The target is the ascorbate-specific PTS system EIIB component from the Terrabacteria group.

Target sequence: MKQIKPKLKVLTVCGVGMGSSLILKMTVEDALREAKIDAIVEHSDLSSVKSMSPDIIVAQSMHATEVVGYAPVVISITNFLDKEFVKQEALRLLKEQGWISD

Starting nanobody binder, numbered sequentially: QVQLQESGGGLVQPGGSLRLSCAASGSISNIDFTGWYRQAPGKQRELVAAILRDGGEHYADSVKGRFTISRDNAKNTVYLQMNSLKPEDTAVYYCTAVSDDGKKQYWGQGTQVTVSS

A model of the two together, with the target as the first chain:
Amino acid sequence: MKQIKPKLKVLTVCGVGMGSSLILKMTVEDALREAKIDAIVEHSDLSSVKSMSPDIIVAQSMHATEVVGYAPVVISITNFLDKEFVKQEALRLLKEQGWISD
Amino acid sequence: QVQLQESGGGLVQPGGSLRLSCAASGSISNIDFTGWYRQAPGKQRELVAAILRDGGEHYADSVKGRFTISRDNAKNTVYLQMNSLKPEDTAVYYCTAVSDDGKKQYWGQGTQVTVSS
């Protein structure tokens, strides 16, 4: 795997609170590390996400449609601890975006 | 000002069950999630279960279907029911909680779970 856009900016977003976004951040960090994707992951509340200009948003599924258009890549998640789902979706979507290649 | 106290760990045979408790005290009104980490010697910590303020339950694949997190708001206590225990579940289990602004994270002192014949 070759990464074409380095230092991807990833935000995790949960409508419940910043603590929940932190949990999602930890899962996403682990998934991206396992996928060997060079990224910086931060947690954020829903109201701040647009101003931060992220490359990737990982959002709780009930909020995923609210953040469409705030980043080129949006990953919708229901189980915040599903590291493998995040890994597979990141690999698929980043390849579609042209930011990683086989 | 949040204190977390775990209890319920112990020695159990494979296939057995344990129920962990995490009692919270102090300024708990602003906690938006409570969860359980585990760490075995020489291994990375693993967040295995979490329950959010809205009641949403989340599980790692390694424990899904065997562990159940629950909350008793009247007692300010979160439980982890662990069924069908395996030797791989042997670890120190820590209760953790995070404030709704994400700036304060609290930890218990841990409780040992050992699954061995």

Every structure and effect on binding reported here comes from computation, not experiment.

## Candidate 1

Val98Leu, Asp100Phe and Gly102Pro alter the binder's CDR3 loop. Val98 rests on target Leu22, while Asp100 and Gly102 graze the target around Met18 and Gly19. Taken together, the mutations are predicted to disfavor binding relative to the starting design, the initial reference. No reliable binding pose emerges, perhaps because the loop cannot accommodate the added bulk or stiffness.

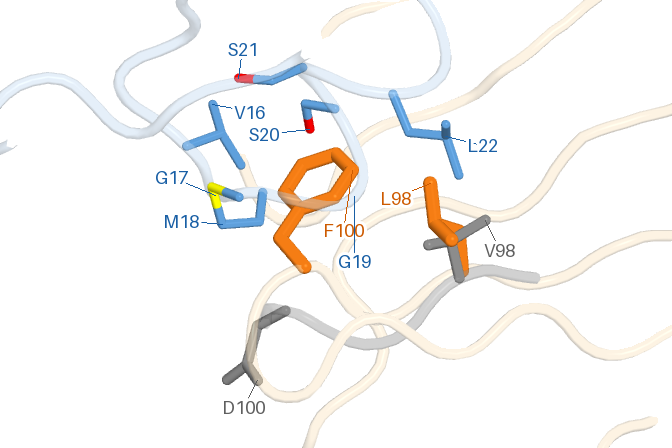
Asp100Phe and Val98Leu overlaid on the reference pose near target Met18, Gly19 and Leu22, with old side chains gray, new ones orange and target residues blue. The close-ups each come from a single predicted structure, whose polar contacts are dashed; the discussion ignores those that don't recur across predictions.

## Candidate 2

Tyr59Asn changes a CDR2 residue whose backbone hydrogen-bonds to target Asn79, while Asp100Ile and Gly102Leu change lightly touching CDR3 positions. Against the reference, the computed outcome is negative for binding. The binder's placement is uncertain, so contacts cannot explain why.

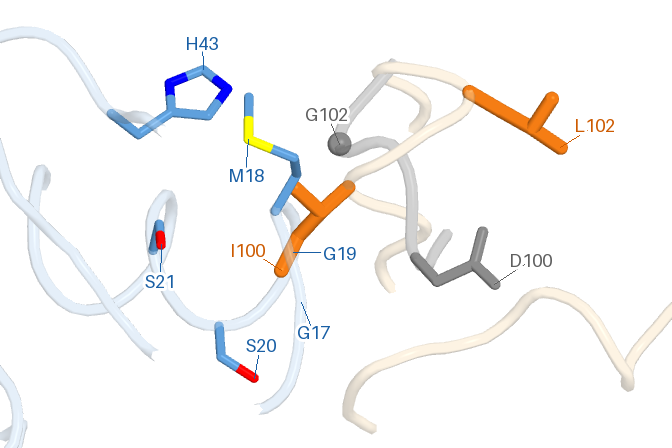
Asp100Ile and Gly102Leu overlaid on the reference pose near target Met18, Gly19 and His43.

## Candidate 3

Leu52Ile and His58Phe in CDR2 accompany Gly102Glu. Leu52 lies against target Val16, Ser20 and Phe80; His58 contacts target Phe80 and Leu81 and hydrogen-bonds to the Phe80 backbone. For this binder, the set is expected to hinder binding. Again there is no dependable pose. Replacement of Gly102, common to every candidate so far, is a possible cause.

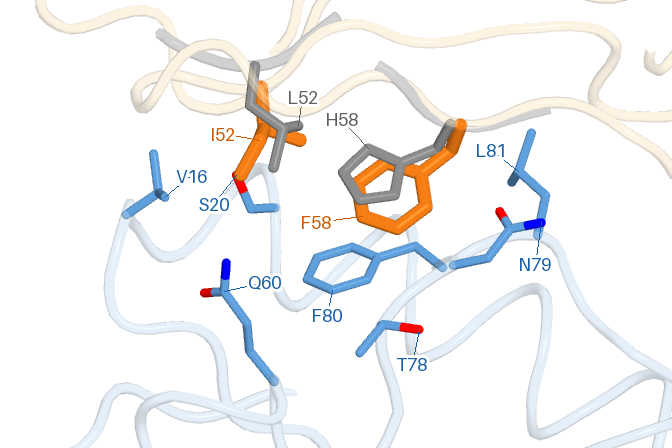
His58Phe and Leu52Ile overlaid on the reference pose near target Val16, Ser20 and Phe80.

## Candidate 4

The mutations are Asp32Leu, His58Asn and Ser99Val. Asp32, in CDR1, hydrogen-bonds to the target backbone at Gly19 and Ser20, His58 does so at Phe80, and Ser99 grazes target Gly19. The predicted call is worse. Lost hydrogen bonds may contribute, but the modelled complex is too uncertain to tell.

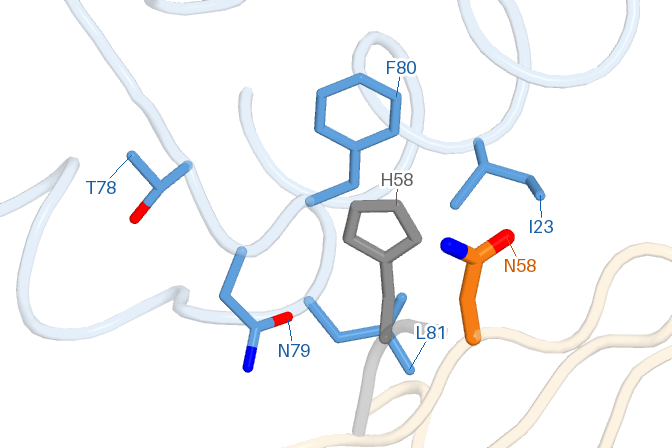
His58Asn beside target Ile23, Phe80 and Leu81.

## Candidate 5

The binder is altered by Phe33Val and His58Phe, whose original side chains meet the target at Ile23 and at Phe80 and Leu81, respectively. Its modelled grip tightens, and this candidate becomes the reference.

Val33 touches target Gly19 as well as Ile23, and binder Val98 now reaches Ile23 too, although Leu52 leaves target Ser20. Phe58 gives up the hydrogen bond but keeps both hydrophobic neighbors. A compact valine may seat the target helix better, and a phenyl ring plausibly suits the nonpolar loop patch, but their contributions cannot be separated.

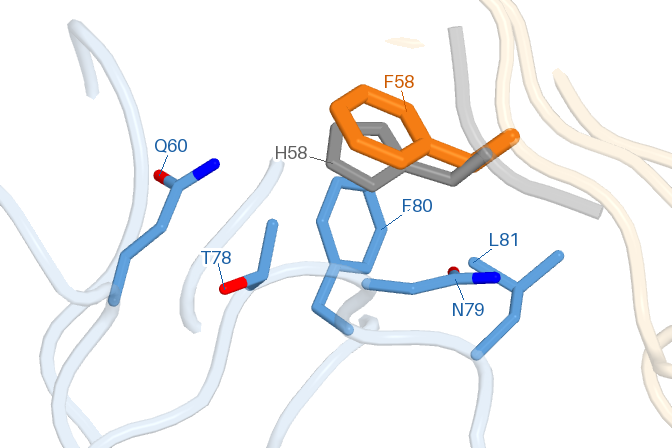
His58Phe beside target Asn79, Phe80 and Leu81.

## Candidate 6

Ser99Ala and Gly102Asp return to CDR3, where Ser99 brushes target Met18 and Gly19 and the Gly102 backbone now hydrogen-bonds to target His43. For the binder carrying both, predicted association is strongly disfavored relative to the reference. No convincing pose forms. Position 102 may have little room for a side chain, or may need a backbone shape that aspartate adopts less easily.

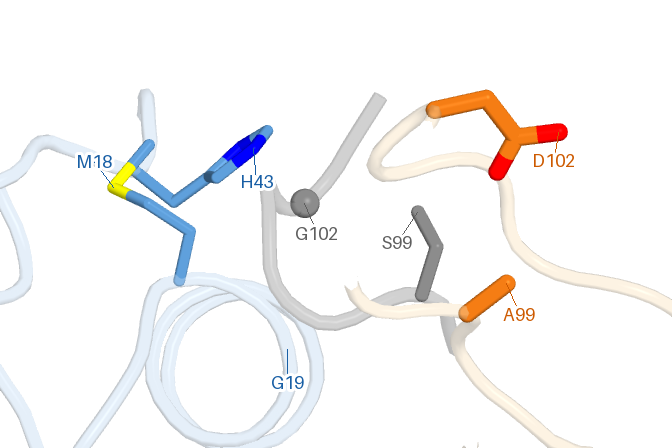
Gly102Asp and Ser99Ala overlaid on the reference pose near target Met18, Gly19 and His43.

## Candidate 7

Leu52Ala, Phe58Leu and Tyr59Pro all fall in CDR2. Leu52 contacts target Phe80, Phe58 covers target Phe80 and Leu81, and the Tyr59 backbone bonds to target Asn79. Together, the mutations appear to disfavor binding in the model.

The pose shifts: Ala52 meets target Gly19, Leu58 adds target Ile23, and Pro59, which lacks an amide hydrogen, loses the Asn79 bond. Binder Tyr37 gains a hydrogen bond to target Asp30, but Asp32 loses its bonds to the target backbone. The losses probably outweigh the gains.

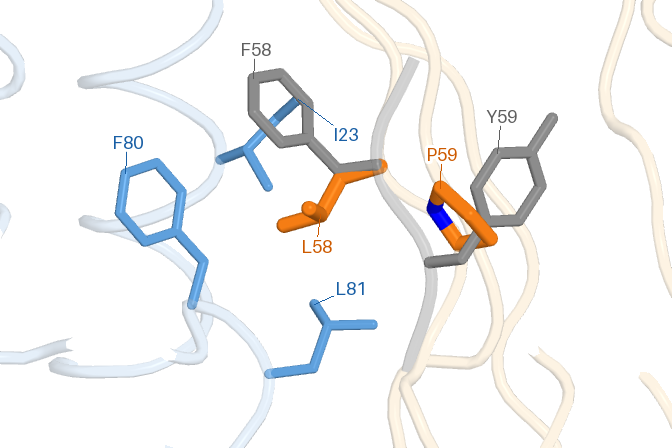
Phe58Leu and Tyr59Pro near target Ile23, Phe80 and Leu81, with the old binder overlaid on the new pose.

## Candidate 8

Asp32Arg replaces the side chain bonded to target Gly19 and Ser20, and Gly102Ala adds a methyl group to the residue bonded to target His43. The predicted call is better, and both mutations enter the reference.

Those hydrogen bonds disappear as the binder repositions. Arg32 lies against target Gly19 and Leu22, while Ala102 makes only glancing contact. Binder Val33 gains target Leu22, and in the framework Tyr37 bonds to target Asp30 and Gln44 meets target Glu34. This broader hold along the helix may compensate for reduced packing on target Phe80 and Leu81.

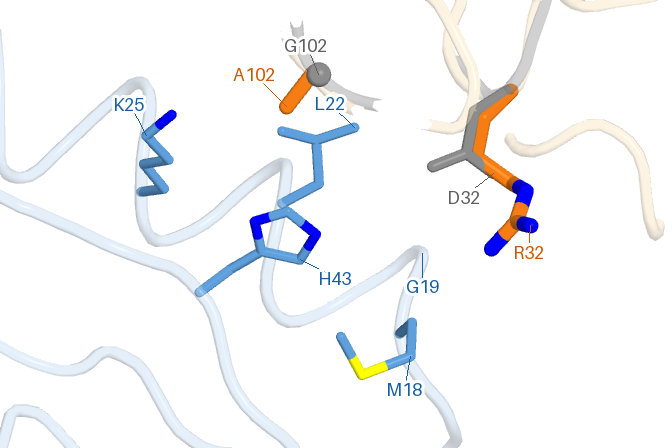
Asp32Arg and Gly102Ala near target Gly19, Leu22 and His43, with the old binder overlaid on the new pose.

## Candidate 9

The binder is altered by Leu52Asn and Ala102Tyr. Leu52 now rests on target Gly19 and Ile23, and Ala102 skims target Leu22, Lys25 and His43. The predicted grip loosens greatly. With no trustworthy pose the cause is uncertain, but a polar amide against Ile23 and a large ring at 102 are both plausible liabilities.

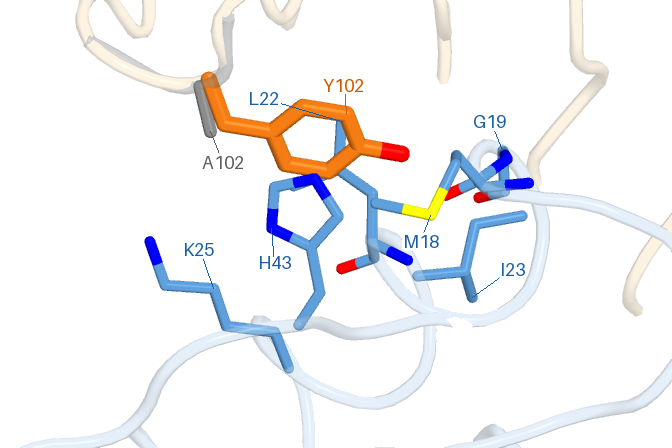
Ala102Tyr overlaid on the reference pose near target Leu22, Lys25 and His43.

## Candidate 10

Asn30Gly and Val33Leu modify CDR1. Asn30 has no persistent target contact, whereas Val33 sits on target Leu22 and Ile23. For this pair, modelled association is strongly disfavored relative to the reference.

Leu33 extends to target Met26, but binder Arg32 loses target Gly19 and Leu22. The longer leucine may lift its neighbor off the helix, although Gly30, still out of contact, could also make the loop too flexible.

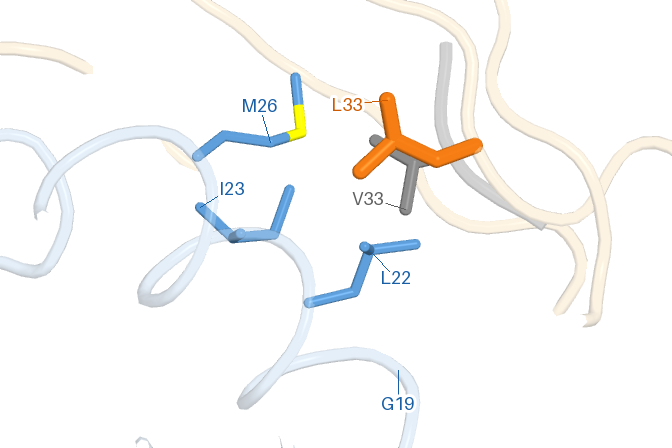
Val33Leu beside target Leu22, Ile23 and Met26.

## Candidate 11

Arg32Glu, Leu52Pro and Phe58His come next. On the target, Arg32 touches Gly19 and Leu22, Leu52 touches Gly19 and Ile23, and Phe58 touches Ser20, Ile23 and Phe80. Taken together, the mutations are predicted to favor binding, and all are carried forward.

Glu32 and Pro52 keep their predecessors' partners. His58 hydrogen-bonds to target Ser20 and adds Leu81, which binder Ala60 releases. Binder Val33 and Tyr37 gain packing on target Gly19 and Asp30, respectively. No single mutation can be credited, but the tolerated charge reversal suggests that position 32 contributes mainly through its methylene groups.

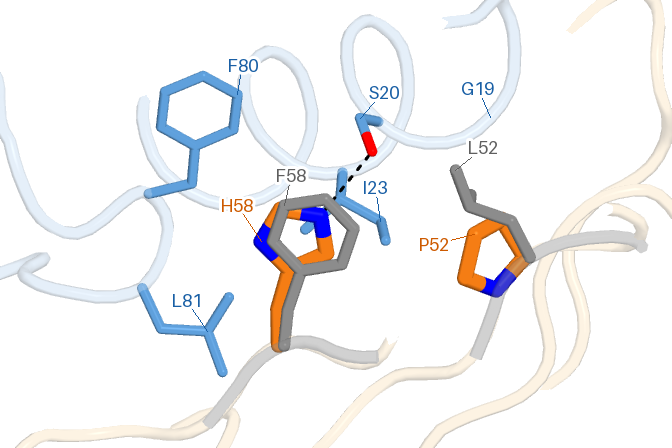
Phe58His and Leu52Pro beside target Ser20, Ile23 and Phe80.

## Candidate 12

Val33Leu, Pro52Ile and His58Phe replace residues that all contact target Ile23, with His58 also bonded to target Ser20. Against the reference, the computed outcome is strongly negative for binding.

Ile52 keeps proline's contacts, Phe58 loses the hydrogen bond and target Leu81, and Leu33 again reaches target Met26. Leu33 is shared with candidate 10, so excess bulk there is the leading suspect.

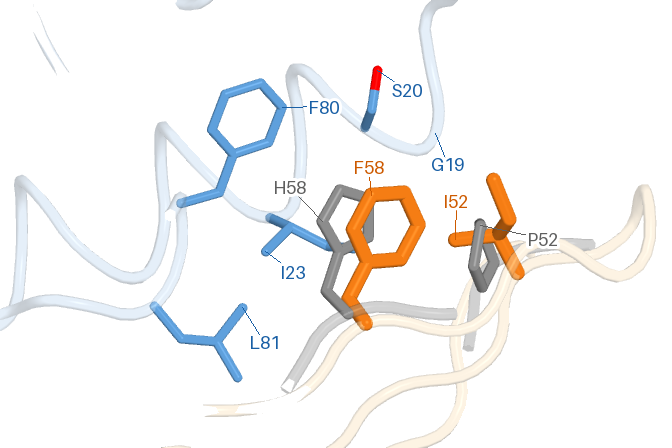
His58Phe and Pro52Ile beside target Ser20, Ile23 and Phe80.

## Candidate 13

Glu32Gln, His58Phe and Ala102Gly are combined. Glu32 lies on target Gly19 and Leu22, His58 bonds to target Ser20, and Ala102 grazes target Leu22 and Lys25. For this binder, the set is expected to help binding, and it becomes the reference.

Gln32 keeps the same packing without a charge, Phe58 rests on target Ser20, Ile23 and Phe80, and the Gly102 backbone hydrogen-bonds to target Lys25. Glycine's flexibility may permit that bond, though its effect is not isolated. The presence of Phe58 here also argues against blaming it for candidate 12.

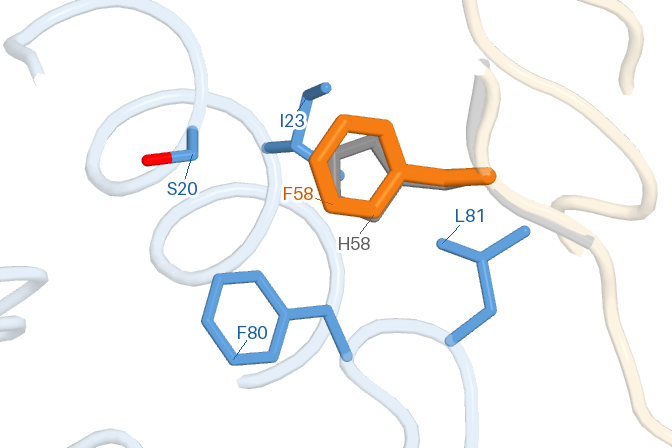
His58Phe beside target Ser20, Ile23, Phe80 and Leu81.

## Candidate 14

The mutations are Phe58Ile, Val98Tyr and Asp100Gln. Phe58 spans target Ser20, Ile23 and Phe80, Val98 contacts target Leu22 and Met26, and Asp100 brushes target His43. The predicted call is much worse.

Ile58 trades target Ser20 for Leu81, Tyr98 adds target Lys25, and Gln100 stays peripheral, while binder Gln32 loses target Gly19. Crowding by tyrosine or loss of the flat ring at 58 could unseat the binder.

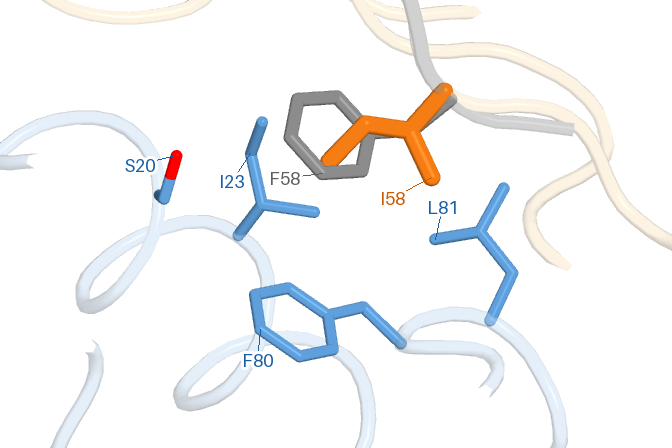
Phe58Ile beside target Ser20, Ile23, Phe80 and Leu81.

## Candidate 15

The binder is altered by Thr34Val, at a site without lasting target contact, and Pro52Ile, which faces target Gly19 and Ile23. Its modelled grip stays about as it was, and the reference is retained. Val34 remains out of contact and Ile52 keeps the same partners, suggesting that either nonpolar residue can cover this patch.

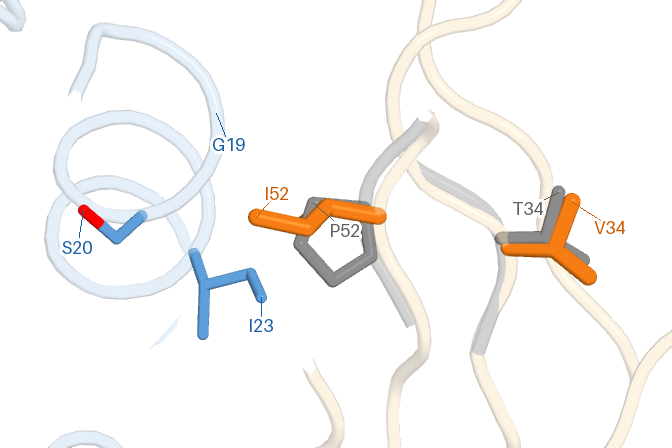
Pro52Ile and Thr34Val with target Gly19, Ser20 and Ile23.

## Candidate 16

Pro52Ile is now paired with Gln105Asn in CDR3, where Gln105 grazes target Met26. Predicted association is on par with the reference, which stays. Ile52 again covers target Gly19 and Ile23, Asn105 makes no lasting contact, and binder Tyr37 loses packing on target Asp30 at little apparent cost. This repeated tolerance of Ile52 further implicates Leu33 in candidate 12.

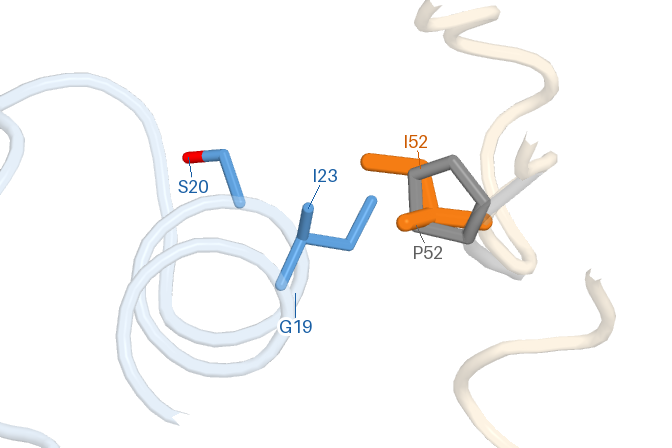
Pro52Ile beside target Gly19, Ser20 and Ile23.

## Candidate 17

Ala50Met and Pro52Met lengthen CDR2 residues resting on target Ile23, and Gln105Asp places a charge near target Met26. Taken together, they are predicted to disfavor binding strongly.

Met50 adds target Met26, Met52 adds target Ser20, and binder Leu47 gains target Thr27, while Asp105 has no steady partner. The extra contacts do not explain the decline, though the methionines may overfill the space around Ile23.

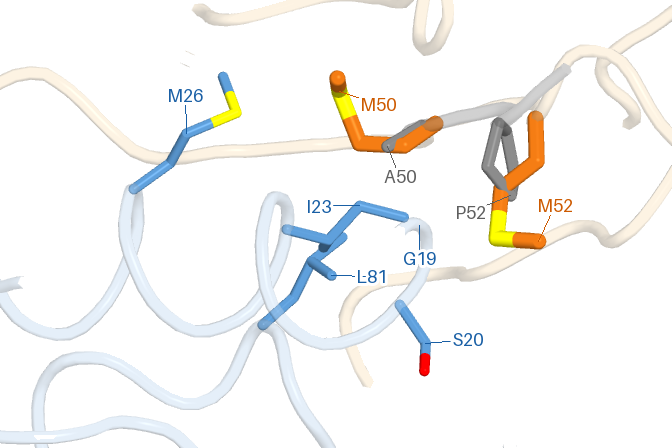
Pro52Met and Ala50Met beside target Ser20, Ile23 and Met26.

## What the predictions favor

Candidate 13 is the best design, with far better predicted binding than the start. Its net mutations are Asp32Gln, Phe33Val, Leu52Pro and His58Phe.

Final sequence: QVQLQESGGGLVQPGGSLRLSCAASGSISNIQVTGWYRQAPGKQRELVAAIPRDGGEFYADSVKGRFTISRDNAKNTVYLQMNSLKPEDTAVYYCTAVSDDGKKQYWGQGTQVTVSS

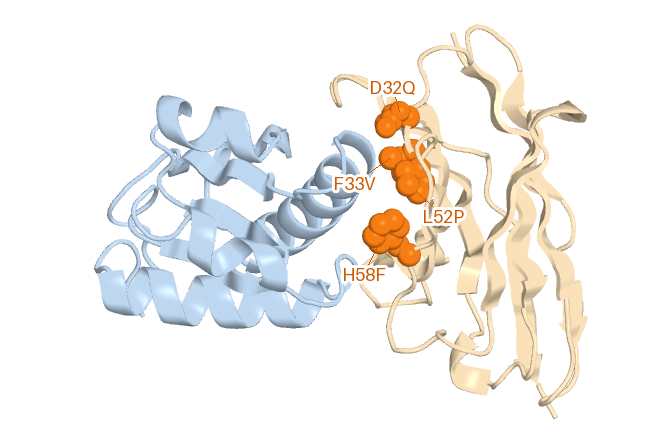
The final complex, with the target pale blue, the binder pale orange and side chains that differ from the start as orange spheres.

The predictions favor compact nonpolar side chains against the target helix at Gly19, Leu22, Ile23 and Met26. The binder supplies these through Val33, Ala50, Val98 and proline or isoleucine at 52. Position 32 suits a longer polar residue such as glutamine that can lie against target Leu22, and position 58 suits a ring, phenylalanine or histidine, bridging target Ile23 and Phe80.

Around this core, binder Leu47 covers target Met26 and Leu81, and Tyr37 and Arg45 engage target Asp30 through a hydrogen bond and a salt bridge. Binder Tyr59 and Asp61 hydrogen-bond to target Asn79, and the Gly102 backbone to target Lys25.

The predictions discourage leucine at 33, anything larger than alanine at 102, and added bulk at 50 or 98, although each was tested only alongside other mutations. On this surface, a larger side chain often reaches more target residues while the design's predicted binding gets worse.